# Designing a minibinder against Csn2

The target is the CRISPR-associated protein Csn2 from Enterococcaceae.

Target sequence: MIQINFPHLDQPIELVKGKCNVLVVENNPIYSKVIYSIYNHQDEYFKIFDENNKLLKAKEIVTIFHPLAFDFNEKSIKTLFYNRIINQINMEVEEKQSLENNFRSLVNQLVELVDENNNLDVAYNDDLDFKNFFKSIDLSINQTIQSSIFEKIQLIINILDELAAEKLLIFTNLNIFLSNQEYLYMMEQINLNNQTVLIIESSRYTLENIPYYYLDTDFFLDESMVKLD

Starting binder sequence: HKRTDEELRELQKSYVFMIKQNAGRAQKGINELDEMFTSGEGVDWERALTIVQFVQYNLGKVDQRFKELEESVEEALRN

This is the structural model for those sequences.
């Protein structure tokens, strides 16, 4: 079980792996410290422990602070995308070798043009570096127009299922954009995908019939209800 | 507004991609319902209802986006 601990908890919160977990912090100072701790990758205040009681590393977490600001082509998302493609290529030895041979052929054509038009002794690298090549052709995820914030959140969830299935996903403040029904559908999508997700909300708004851990305005951890069973 | 064949092709690719997203979500929901109803255990009917509604929502989006795709193909036929 992944565990969360920070000041004001009587005991760690246990996250259910492969499911959507919701934490509501209805105390602005505490919420602010939690979010800022996550934003800065600071593990002194807000601690996430793996199954071996070791702190989860930043590379094992993906955080979406602003679903509207989510960019499928930002550096961190592109890194996930390129690494996935490289892993797929490495599993297909004949296709990899074909790509490498085609790249060498392209380089040889360019060098021949240089030699024909210049009296220079040139040097070149004909070894294909996939990451650098992907950057040079701007290999990227095509932007799809979504008709609603809910649809964008659904797409983000599935893209991260594809690119970061083994990581803990953290979302913040989704309930201000979603109806109760949309929130239920989002949770079901996450659960059907078997994703490990933590959603940190600042209020109980629209969370009717949704199980969550609750820390109120008076620092009282009242109870947790998990209805995901 | 009159769109070029290239602009229509990009829009059609986007519609097909989104259709695949909704259809995939619906299929996962159907598979879970099949598991729930054939397991021999007691059924969590509240969750089952949520999954049924989730599937219906996604299939509704598939239908909507196929209509949009049809319109874009008809536009392409008109040049």

All structures and binding outcomes here are computed predictions, not laboratory measurements.

## 1. Positions 44 and 47

The starting binder is the first parent sequence, meaning the best design so far. This candidate puts glycine in place of Asp44, a loop residue with no stable target contact, and tryptophan in place of Arg47, which forms a salt bridge from helix 2 to the target's Glu188. If both are applied, predicted binding drops sharply, so neither is kept.

Gly44 finds no steady partner, and Trp47 rests against the target's Lys227. Losing the salt bridge is a likely cost, though glycine could also loosen the loop.

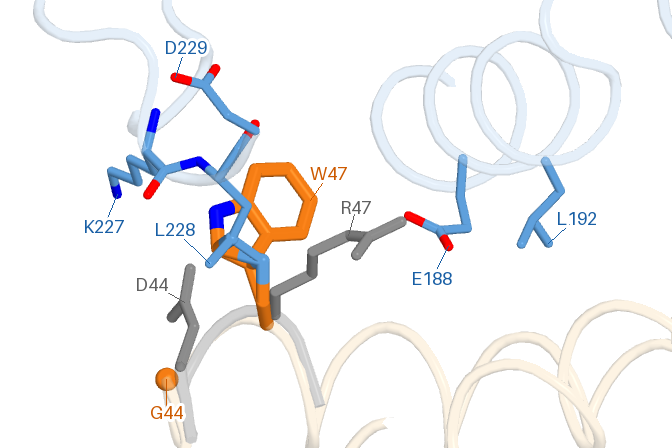
Tryptophan in place of Arg47 and glycine in place of Asp44, with old side chains gray, new ones orange, and target residues including Glu188 and Lys227 blue. The close-ups each come from a single predicted structure, whose polar contacts are dashed; the discussion ignores those that don't recur across predictions.

## 2. Position 47

Lysine in place of Arg47 keeps a positive charge on the residue that pairs with the target's Glu188. As a result of this mutation, predicted affinity decreases steeply, and the parent sequence stays.

Lys47 cannot be placed reliably, so its contacts offer no explanation. Charge alone seems insufficient; arginine's reach and broad hydrogen-bonding tip may matter.

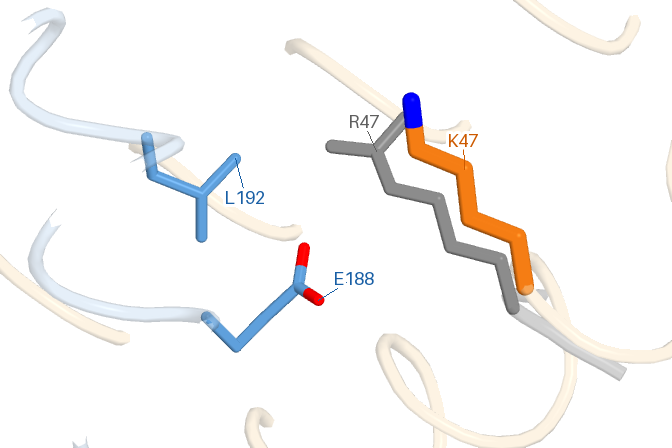
Lysine in place of Arg47, with target residues Glu188 and Leu192.

## 3. Position 25

Methionine goes in place of Arg25, which lies on helix 1 against the target's Gln154 and Gln189. Think of this as an upgrade to predicted binding: the candidate becomes the parent sequence.

Met25 keeps both contacts, and the binder's Gln53 gains a hydrogen bond to the target's Gln181. Arg25 has no salt bridge, so a flexible, neutral replacement probably fills the space without the cost of partly burying a charge.

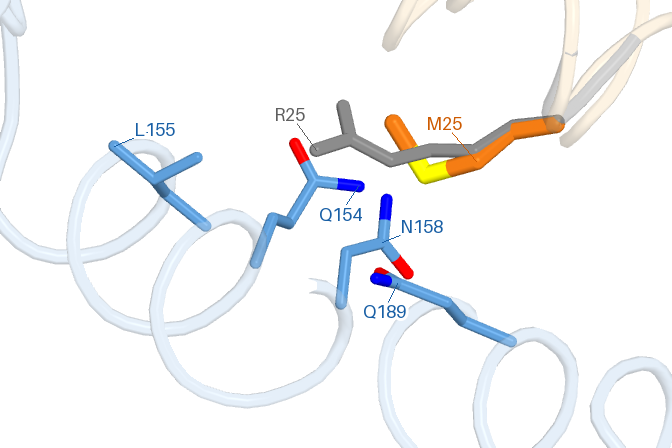
Methionine in place of Arg25, with target residues Gln154 and Gln189.

## 4. Positions 14 and 32

Helix 1 receives tyrosine in place of Ser14, which grazes the target's Thr144 and Ile145, and alanine in place of Glu32, which leans on its Leu192. With both, the binder is predicted to hold the target about as firmly, and the parent sequence stays.

Tyr14 settles against Thr144, but the binder's Phe17 loses that contact, and Ala32 hardly reaches Leu192. The hydrogen bond to the target's Gln181 also disappears. Gains and losses may cancel.

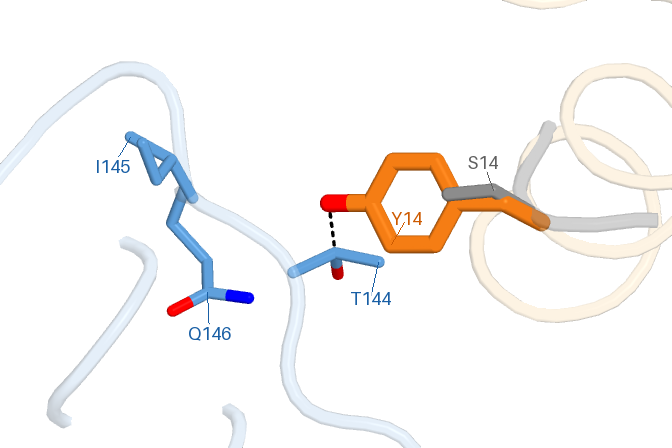
Tyrosine in place of Ser14, with target residues Thr144 and Ile145.

## 5. Positions 47 and 51

This candidate has tyrosine in place of Arg47 and tryptophan in place of Ile51. Both original residues meet the target's Glu188, through a salt bridge and packing respectively. If the pair is applied, modelled binding falls a long way, and both are discarded.

Neither ring has a dependable modelled position. The missing charge or crowding one helical turn apart could be responsible.

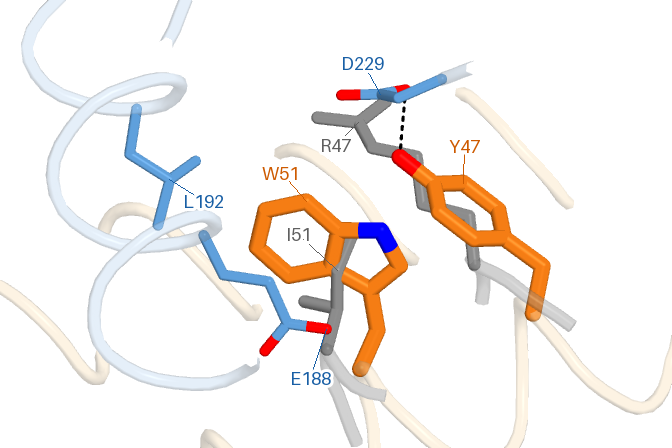
Tyrosine in place of Arg47 and tryptophan in place of Ile51, with target residues Glu188 and Leu192.

## 6. Position 17

Leucine goes in place of Phe17, a helix 1 residue nestled against the target's Thr144 and Leu155. As a result, computed affinity decreases, so phenylalanine stays.

Leu17 only brushes Thr144 and misses Leu155. Although the binder's Met25 gains the target's Leu192, other helix 1 contacts vanish, including the salt bridge from Lys28 to the target's Asp161. The larger ring may help seat the whole helix.

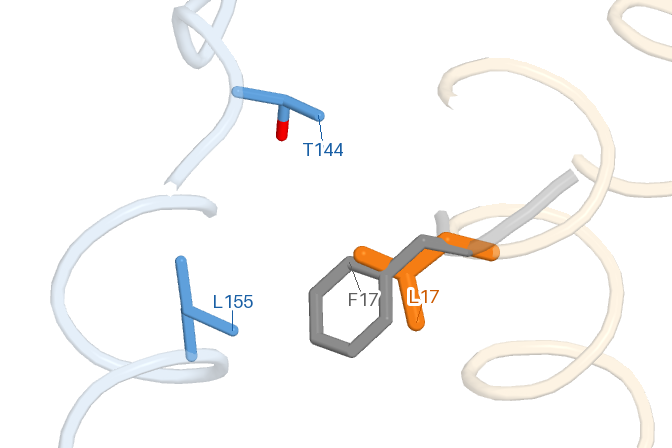
Leucine in place of Phe17, with target residues Thr144 and Leu155.

## 7. Positions 47 and 61

Helix 2 takes leucine in place of Arg47 and serine in place of Lys61. The originals form salt bridges with the target's Glu188 and Glu151, respectively. Think of the pair as a downgrade to predicted binding; neither is carried forward.

Leu47 scarcely meets Glu188, Ser61 has no lasting contact, and the binder's Gln53 loses its hydrogen bonds. Removing charge pairs probably hurts, but the contacts do not explain why this costs less than lysine at 47 alone.

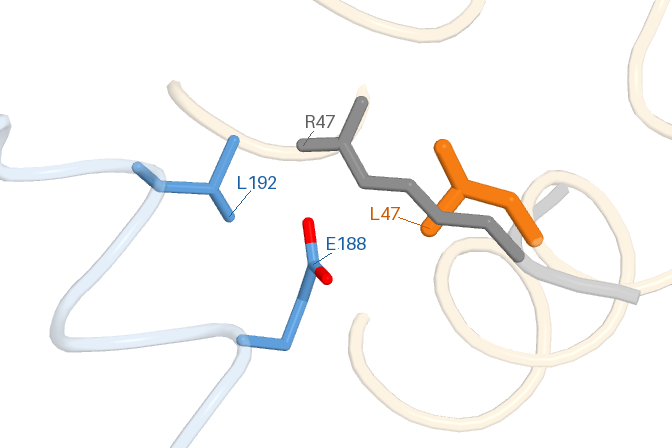
Leucine in place of Arg47, with target residues Glu188 and Leu192.

## 8. Positions 53 and 54

Here helix 2 has asparagine in place of Gln53, which hydrogen-bonds to the target's Gln181 and Tyr185, and tyrosine in place of Phe54, which sits against its Tyr185, Gln189 and Leu192. With these, the binder is expected to hold on about as firmly, and the parent sequence stands.

The shorter Asn53 keeps its backbone hydrogen bond and packing with Tyr185 but loses Gln181, suggesting that bond is dispensable. Tyr54 preserves the ring's contacts.

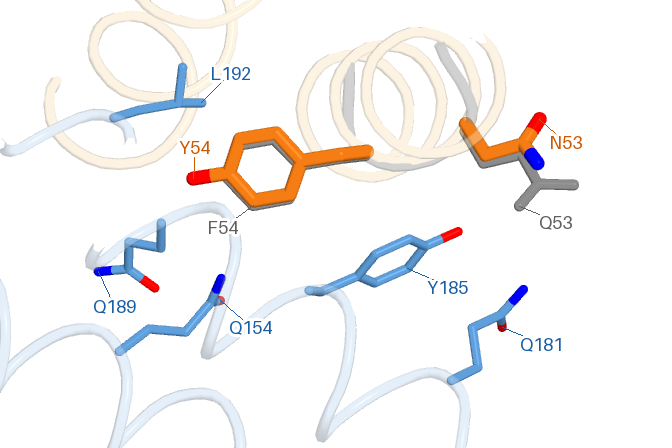
Asparagine in place of Gln53 and tyrosine in place of Phe54, with target residues Gln181, Tyr185 and Gln189.

## 9. Position 50

Isoleucine goes in place of Thr50, on helix 2 at the fringe of the target's Leu184 and Tyr185. If it is applied, predicted binding stays essentially flat, and it is not adopted.

Ile50 does fit against Leu184, but an extra hydrophobic contact here apparently adds little.

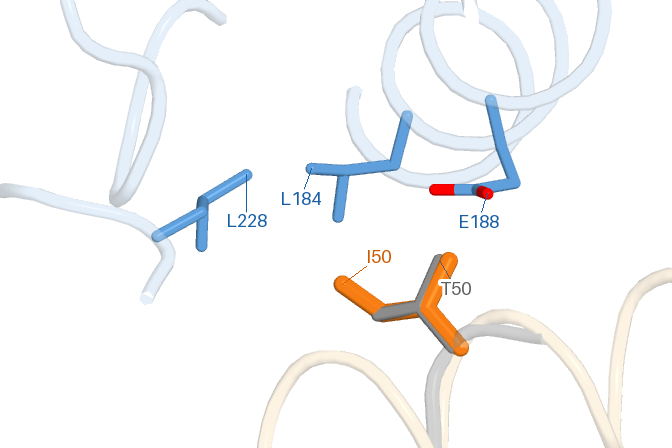
Isoleucine in place of Thr50, with target residues Leu184 and Glu188.

## 10. Positions 28 and 61

This candidate puts phenylalanine in place of both Lys28 and Lys61. On helix 1, Lys28 pairs with the target's Asp161 and hydrogen-bonds to its Asn193, while Lys61 pairs with its Glu151. As a result of these mutations, predicted affinity decreases greatly, and both lysines stay.

Phe28 lies against the target's Leu192 and Phe61 against Glu151, while neighbouring contacts rearrange. Nonpolar rings likely compensate poorly for salt bridges, though neither mutation is tested alone.

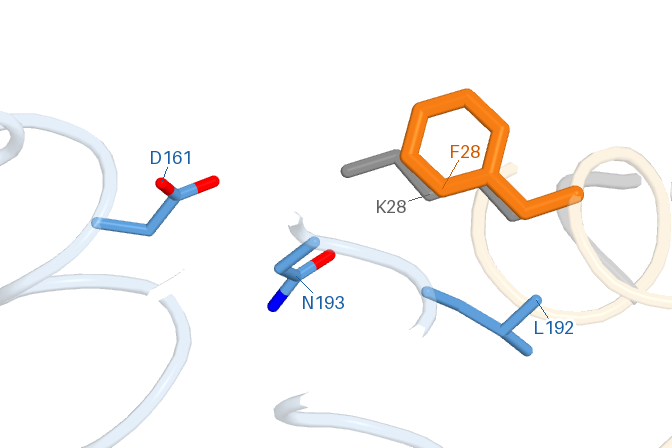
Phenylalanine in place of Lys28, with target residues Asp161, Leu192 and Asn193.

## 11. Positions 28 and 53

Proline goes in place of Lys28, the partner of the target's Asp161 and Asn193, and asparagine in place of Gln53, the partner of its Gln181 and Tyr185. The combination is a downgrade to modelled binding and is set aside.

Pro28 merely skims the target's Leu192, while Asn53 retains Tyr185. Since Asn53 appears tolerated in candidate 8, proline is the likelier cause: it removes lysine's polar contacts and can distort a helix.

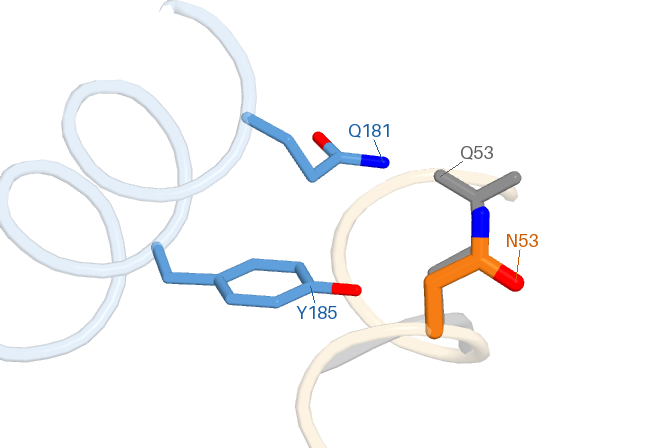
Asparagine in place of Gln53, with target residues Gln181 and Tyr185.

## 12. Position 32

Aspartate in place of Glu32 shortens a helix 1 side chain that rests on the target's Leu192. With it, the binder is predicted to hold the target less firmly, so glutamate stays.

Asp32 still meets Leu192, but its negative charge sits near the target's Glu188, and the binder's Gln53 loses its backbone hydrogen bond. Repulsion is a plausible cause.

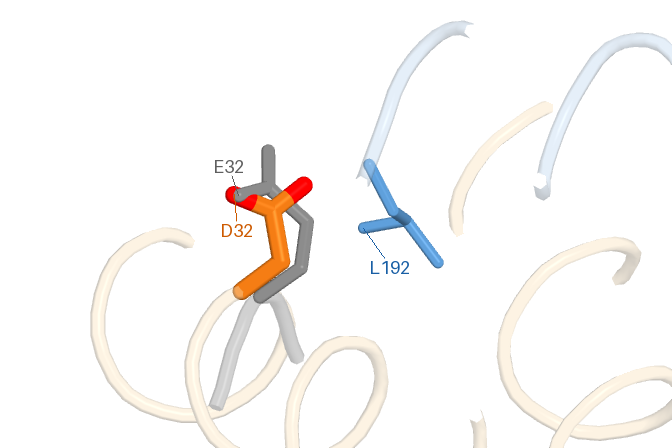
Aspartate in place of Glu32, with target residue Leu192.

## 13. Positions 58 and 65

Helix 2 takes leucine in place of Asn58, which lightly touches the target's Gln154, and tyrosine in place of Arg65, which forms a salt bridge with its Glu151. If both are applied, predicted binding goes up, and they join Met25 in the parent sequence.

Leu58 still only grazes Gln154. Tyr65 lies against Glu151 and hydrogen-bonds to it, while the binder's Lys61 still supplies a countercharge. Helix 1 trades some contacts, gaining the target's Ile145 and losing Gln154. Tyrosine's fit or leucine's preference for helices could help; their contributions cannot be separated.

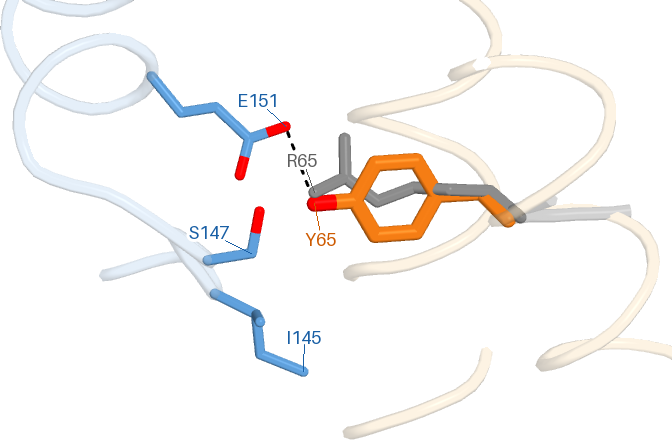
Tyrosine in place of Arg65, with target residues Ile145, Ser147 and Glu151.

## 14. Position 25

Phenylalanine goes in place of Met25, which now contacts the target's Gln189 and Leu192. As a result, computed affinity decreases, and methionine is retained.

Phe25 keeps Gln189 but exchanges Leu192 for the target's Asn158 and Asn193. A rigid ring may fit these polar surroundings less comfortably than flexible methionine, despite added contacts elsewhere.

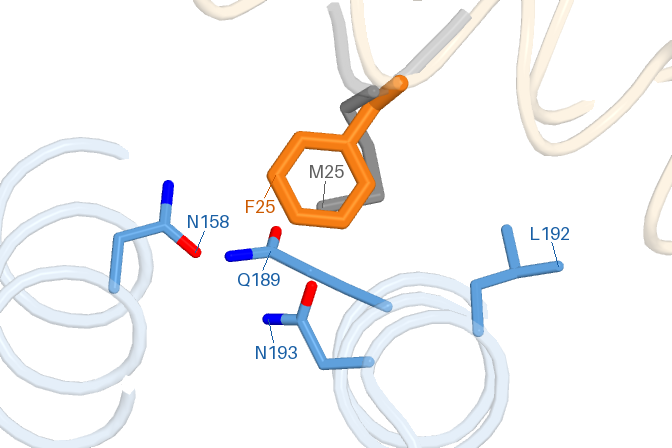
Phenylalanine in place of Met25, with target residues Asn158, Gln189, Leu192 and Asn193.

## 15. Position 54

Valine goes in place of Phe54, whose ring now spans the target's Tyr185, Glu188, Gln189 and Leu192. Think of this as a downgrade to expected binding; the parent sequence is unchanged.

Val54 reaches only Tyr185 and Glu188, and the binder's neighbouring Gln53 loses its backbone hydrogen bond. Given the apparent tolerance of tyrosine in candidate 8, this position probably needs a ring's size.

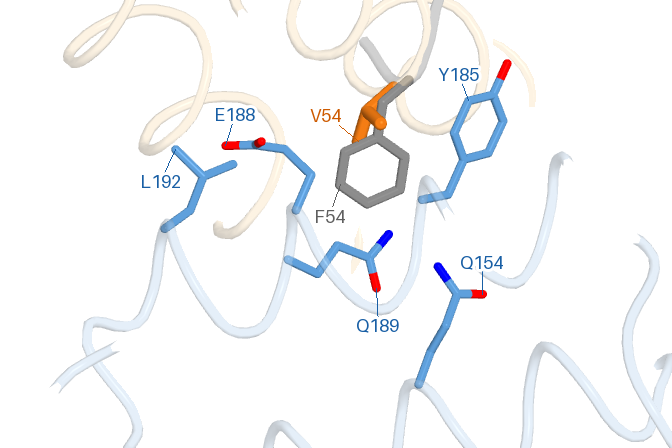
Valine in place of Phe54, with target residues Tyr185, Glu188, Gln189 and Leu192.

## 16. Positions 22 and 61

This candidate has arginine in place of Asn22, a helix 1 residue just touching the target's Glu151, and glutamate in place of Lys61, which pairs with Glu151 and hydrogen-bonds to the target's Ser147. With both, the binder is predicted to hold on less firmly, and neither is kept.

Arg22 forms a salt bridge with Glu151 and a hydrogen bond to the target's Gln154. However, Glu61 brings negative charge beside Glu151, and the binder's Tyr65 loses its packing there. Repulsion plausibly outweighs the new bridge.

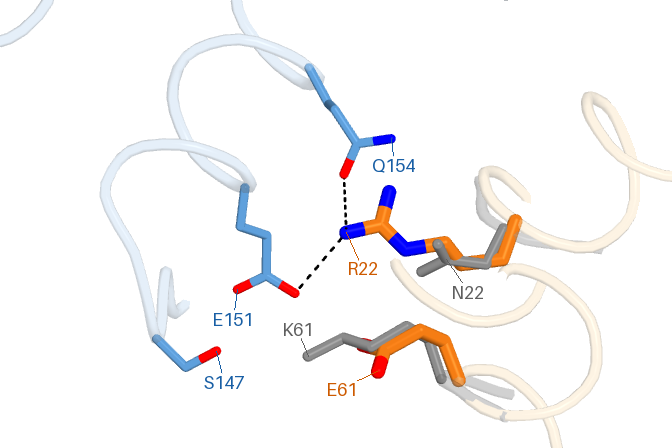
Arginine in place of Asn22 and glutamate in place of Lys61, with target residues Ser147, Glu151 and Gln154.

## What the predictions favor

The best design is candidate 13, with methionine in place of Arg25, leucine in place of Asn58 and tyrosine in place of Arg65. Its predicted binding is far better than the starting binder's, and its interface is modelled with confidence.

Final binder sequence: HKRTDEELRELQKSYVFMIKQNAGMAQKGINELDEMFTSGEGVDWERALTIVQFVQYLLGKVDQYFKELEESVEEALRN

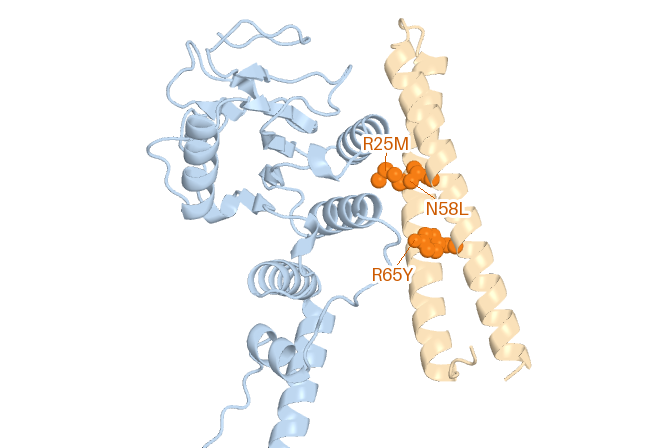
The final complex, with the target pale blue, the binder pale orange and the changed side chains as orange spheres.

The predictions favor positive partners for the target's acids: Arg47 for Glu188, where even lysine fares poorly, and Lys61 for Glu151. They also favor the binder's Lys28, which hydrogen-bonds to the target's Asn193, although evidence for both lysines comes from paired mutations.

For packing, they favor aromatic rings at binder positions 17 and 54, flexible, neutral methionine at 25, and Leu58 together with Tyr65. The binder's Tyr57 also lies against the target's Phe150 and Tyr185, but is never varied.

They disfavor bringing acidic side chains near the target's Glu151 or Glu188, trading salt bridges for purely nonpolar contacts, shrinking the binder's interface rings, or placing phenylalanine at its position 25 or proline at 28.